Student: The target is the co-chaperone DjlA N-terminal domain-containing protein from bacteria.

Target sequence: MYLNLLNKDEQQNFLELARYSMGVNGEHKKEEEEILLGYKFECQLIEYKANRQDEIEKIIKILGASSKKVKKIILIEILGIFQADGEICNKETEFLNKLSQEFNIEEYEVKRIKRWVEAMKDIVQEGYELISK

Starting minibinder: SDILDDVLAFLAERFREVRGDERKLFRLLAFSQSFASYLQNRMREARGAGDRAAYNRYERQYREIMALIQQIEDAL

Modelled complex:
Amino acid sequence: MYLNLLNKDEQQNFLELARYSMGVNGEHKKEEEEILLGYKFECQLIEYKANRQDEIEKIIKILGASSKKVKKIILIEILGIFQADGEICNKETEFLNKLSQEFNIEEYEVKRIKRWVEAMKDIVQEGYELISK
Amino acid sequence: SDILDDVLAFLAERFREVRGDERKLFRLLAFSQSFASYLQNRMREARGAGDRAAYNRYERQYREIMALIQQIEDAL
């Protein structure tokens, strides 16, 4: 949604983080692969291969040094991944808390972002219901 | 393997998995159309660079995604 506001280095690091985030609960689903493909299209990085997964802690620190705007965009998009699978599990919550701490984003802002992402999911679902049958 | 061929294979498999679900078919159609546009851009770049092998590869992939798009549209 907002990935075109990131520079190319931030987009590539985000794609690494997105790939890593999909594995946090121990499995990858086809819906998550579709979301990742959508991110690659939005960044115009269709051929990007996530080959720095063993450096994820370094990538998180690099992204954490970004602007507040960039860090909020990243949280919004990562939450979109976690909520695509249904309810956010304990391992995904732990990872989100880690990101929030590394990004120095306050709890009240994280809660506001979570509520907004949930509302957007509901609105999009309603839209699909309106155009179906 | 060629990453664009991997994307083609993924989209074709998703079509077989979701062909009974109209909402998922609309989403898959949108992804497939975006990929077709991407391939058209790659074909233009290859033609401008005189890269005949790349152009032929992208054209084959473009024909495959256009065939998939037709199958998705027929299922809607």

Tutor: All structures and outcomes here are computed predictions, and none is an experimental measurement.

Student: The first trial makes R14Y and F35W in the binder. R14 lies against target K30 and forms a salt bridge with target E34, while F35 touches target F41. What happens?

Tutor: Predicted affinity is far lower, so the start remains the incumbent, our best design so far. The model cannot place the variant reliably. Losing the charge pair or adding bulk could be responsible.

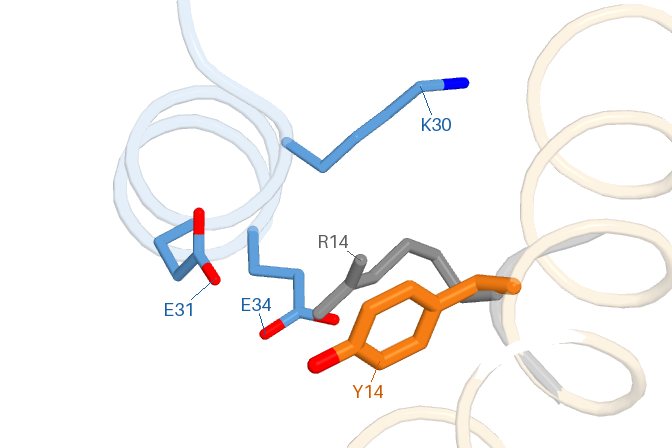
R14Y laid onto the earlier design's pose, with the old side chain gray, the new one orange, and target K30, E31 and E34 blue. Here and below, any dashes link polar atoms that lie close in one sampled model; a bond that most other predictions lack is treated as absent in the text.

Student: What about F26I? Binder F26 has no consistent contact with the target.

Tutor: Predicted binding is essentially unchanged, and the incumbent stays. I26 reaches target Y128 and binder E17 settles against target K30, without evident benefit.

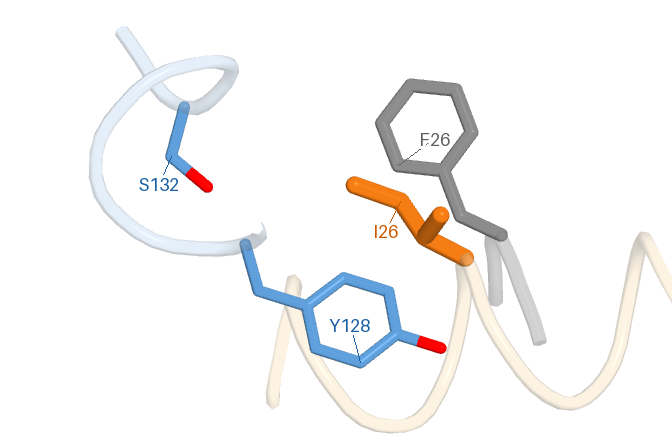
F26I with target Y128 and S132.

Student: And F10N with E13A? Binder F10 rests on target E33 and E34, and E13 pairs with target K30.

Tutor: Computed binding goes down sharply, leaving no dependable pose. Giving up both an aromatic surface and a salt bridge may loosen the binder's first helix from the target.

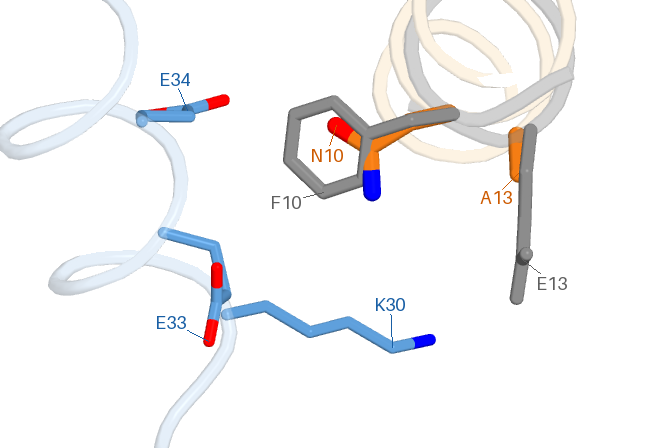
F10N and E13A with target K30, E33 and E34.

Student: In the binder's second helix, Y38 touches target I46 and hydrogen-bonds to target E47. How does Y38L fare?

Tutor: It ranks higher and becomes the incumbent. L38 loses the hydrogen bond but meets both F41 and I46 on the target, while binder F26 gains target I131. Leucine probably fits this hydrophobic patch better than the longer, polar-tipped tyrosine.

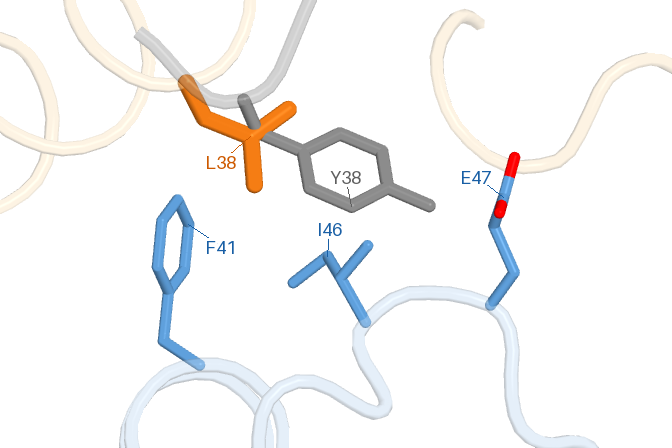
Y38L with target F41, I46 and E47.

Student: What do I3P and L4N do? In the binder's first helix, I3 touches target E47 and K49, and L4 touches target I46 and E47.

Tutor: The variant is far less likely to bind, by the model, and its placement is uncertain. Proline may disturb the helix, and asparagine may be too polar for target I46.

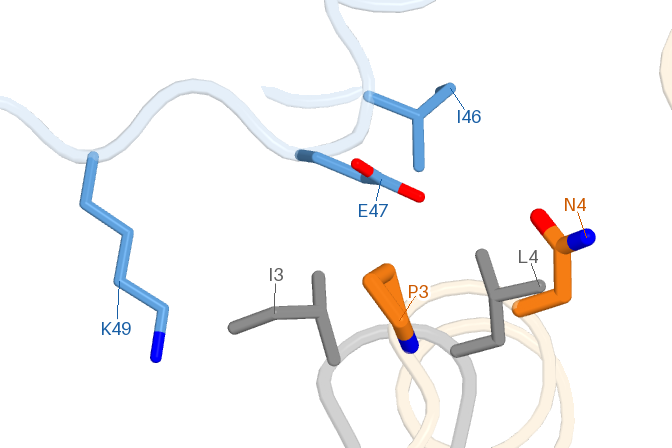
I3P and L4N with target I46, E47 and K49.

Student: Next come F31V and S34G in the second helix. Binder F31 covers target L37, G38 and F41, while S34 only grazes target F41.

Tutor: Predicted binding is greatly improved, and both substitutions are kept. V31 sits against target E34 and F41, and G34 still just brushes F41. Binder V7 gains target F41 and L38 gains target Q44, though I3 loses target K49. Smaller side chains may let the helices seat more closely.

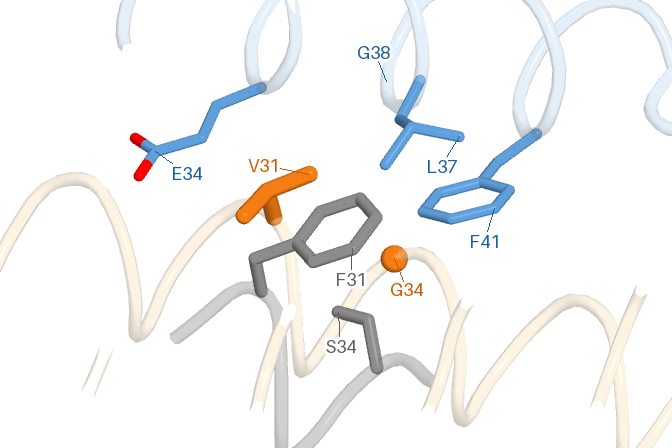
F31V and S34G with target E34, L37, G38 and F41.

Student: Binder V7 now touches target L37, F41 and I46. What comes of V7A?

Tutor: Predicted affinity is higher, making this the incumbent. A7 touches only target L37, but binder I3, L11 and L28 pick up target I46, F41 and E34, respectively. A small residue here seems to make room for others to pack.

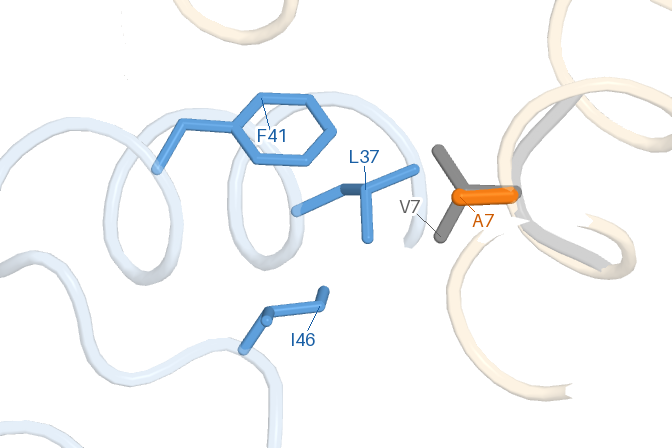
V7A with target L37, F41 and I46.

Student: And R14S? Binder R14 leans on target K30 and forms salt bridges with target E31 and E34.

Tutor: Computed binding goes down. S14 hydrogen-bonds to target E34, but the salt bridges vanish and binder L11 leaves target F41. This acidic patch probably prefers a long, positive side chain.

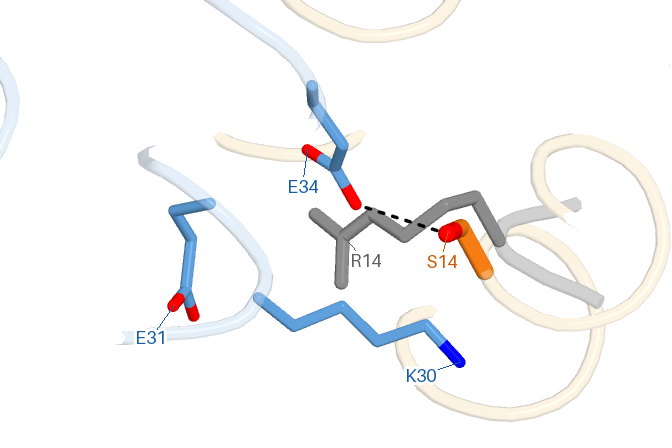
R14S with target K30, E31 and E34.

Student: G34S restores the binder's serine where glycine skims target F41. Does it matter?

Tutor: The two rank about level, so G34 stays. Serine rests against target F41 at no apparent cost, which suggests that F31V supplies most of the gain from the earlier pair.

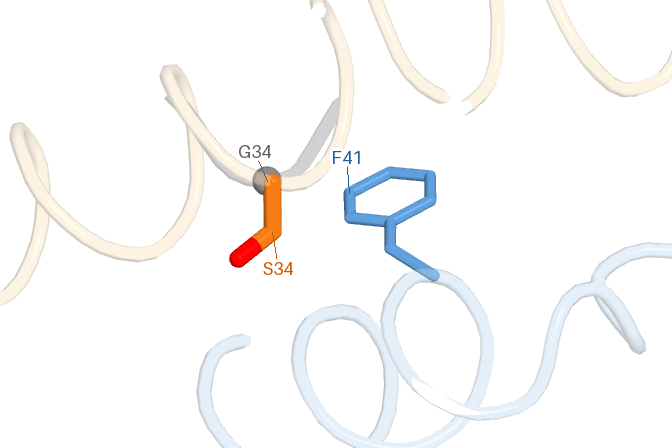
G34S with target F41.

Student: How about L4F with L11W? Binder L4 contacts target I46, and L11 contacts target L37 and F41.

Tutor: That ranks far lower, with no trustworthy pose. The larger rings may crowd the interface, though the trial cannot say which is responsible.

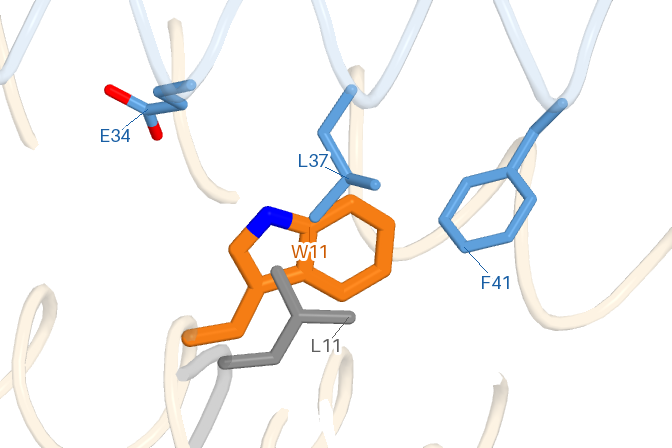
L11W with target E34, L37 and F41.

Student: Then take F10Q with L11V. Binder F10 lies across target E33, E34 and L37, and L11 again meets target L37 and F41.

Tutor: Predicted binding is reduced. Q10 hardly reaches target L37, and V11 has no lasting contact. The likely cost is lost hydrophobic packing along the binder's first helix.

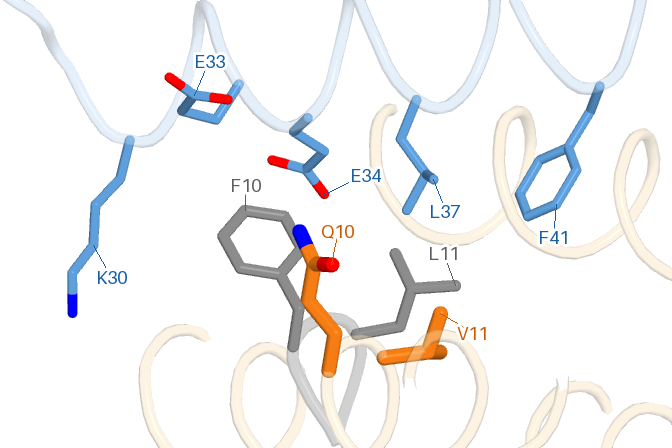
F10Q and L11V with target E33, E34, L37 and F41.

Student: What if F10Y accompanies V31N? Binder F10 has those same partners, and V31 sits on target G38 and F41.

Tutor: Predicted affinity is much lower. Y10 keeps target E34 and L37 but loses E33, and N31 trades its packing for a hydrogen bond to the backbone of target E34. Binder R14 loses its bridge to target E31, L28 loses target E34, and R23 nears the like-charged target K121. A polar amide in a hydrophobic spot is a plausible cause, but the tyrosine may contribute.

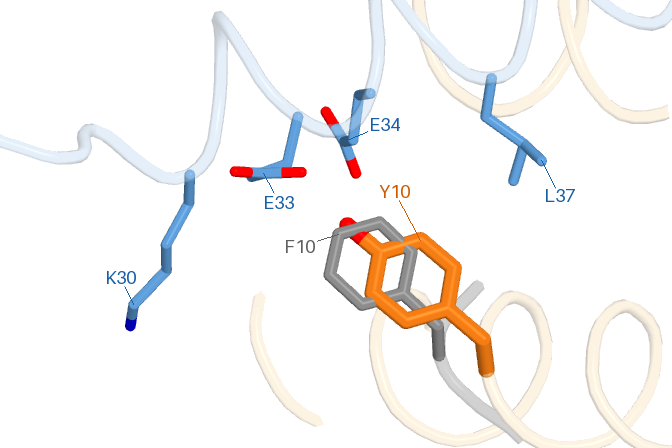
F10Y with target E33, E34 and L37.

Student: And I3Y with R42H? Binder I3 touches target I46 and E47, and R42 forms a salt bridge with that same E47.

Tutor: By the model, this is less likely to bind. Y3 keeps both partners and adds a hydrogen bond to target E47, but H42 merely brushes target Q44, and binder R23 again approaches target K121. The new bond may not repay the lost salt bridge.

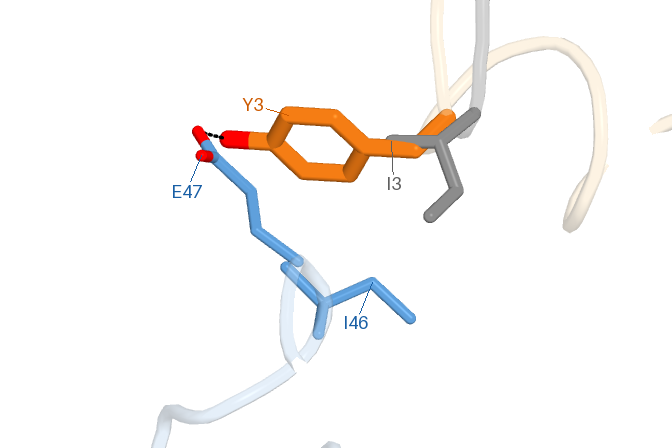
I3Y with target I46 and E47.

Student: V31F and L38Y bring back the binder's starting residues. V31 contacts target G38 and F41, and L38 contacts target F41, Q44 and I46.

Tutor: Computed binding goes down steeply, and no reliable complex emerges. This agrees with the earlier trials at these positions, where aromatic rings appear too bulky.

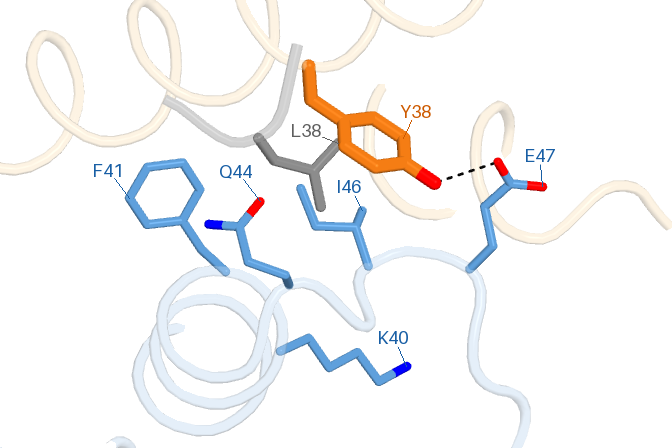
L38Y with target F41, Q44, I46 and E47.

Student: Binder A7 touches target L37. What does A7Q give?

Tutor: It ranks far lower. Q7 keeps that contact and hydrogen-bonds to the backbone of target I46, yet binder I3, L11 and L28 lose the contacts that come with alanine. Glutamine probably props the surfaces apart.

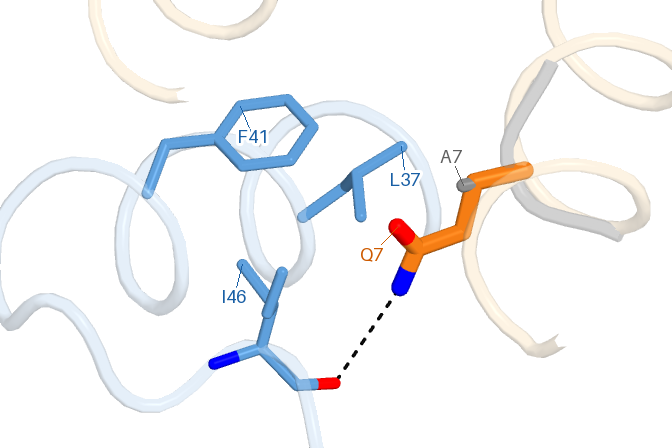
A7Q with target L37, F41 and I46.

Student: How does F26I do alongside F35M? Binder F26 now touches target Y128 and I131, and F35 touches target F41.

Tutor: Predicted binding is improved, and both substitutions join the incumbent. I26 meets target Q125 and Y128, and M35 keeps target F41. Binder R23 gains a salt bridge with target D122, despite nearing target K121, and binder L76 reaches target Y128. Meanwhile binder I3, L11 and E22 lose target E47, F41 and S132, respectively. Replacing the rigid rings may let the second helix settle differently. F26I alone is neutral in the starting design, but that different background leaves the credit unresolved.

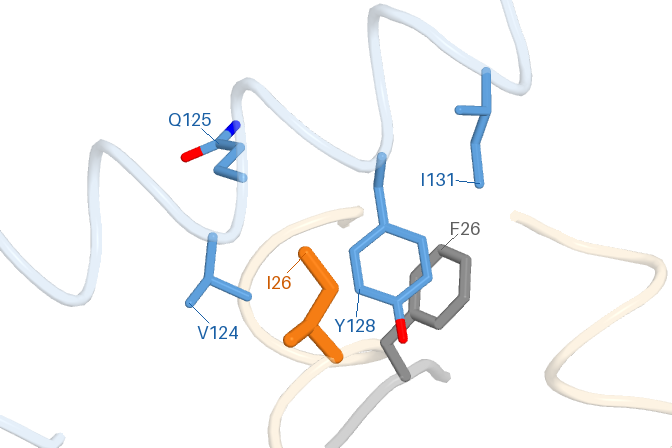
F26I with target V124, Q125, Y128 and I131.

Student: Which design comes out best overall?

Tutor: This incumbent, carrying V7A, F26I, F31V, S34G, F35M and Y38L. Its predicted affinity is far higher than the start's.

Final sequence: SDILDDALAFLAERFREVRGDERKLIRLLAVSQGMASLLQNRMREARGAGDRAAYNRYERQYREIMALIQQIEDAL

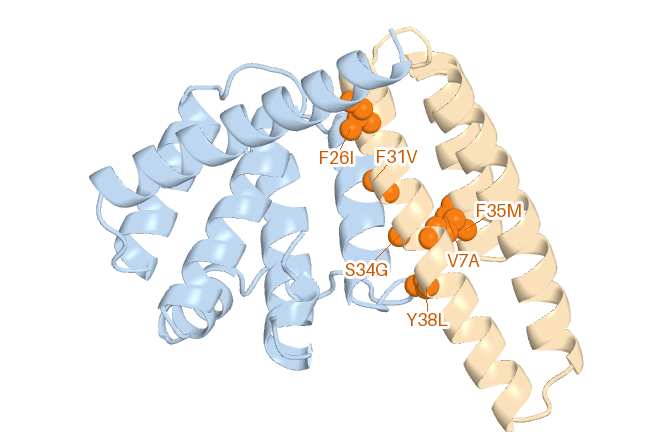
The whole final complex, with the target pale blue, the binder pale orange, and side chains that differ from the start as orange spheres.

Student: So what does this target want from a binder?

Tutor: The predictions favor modestly sized nonpolar side chains against target L37, G38, F41 and I46: binder A7, V31, M35 and L38, supported by I3, L4, F10 and L11. Binder position 34 accepts glycine or serine.

Around that core, they favor complementary charges, with binder R14 facing target E31 and E34, and R42 facing target E47. Binder I26 and R23 engage another patch at target D122, Q125 and Y128, although their individual value is less certain.

They disfavor aromatic bulk at binder positions 31 and 38 and, judging from paired substitutions, at 4 and 11. They also argue against proline near the start of the first helix, and against trading snug packing or a salt bridge for a new hydrogen bond.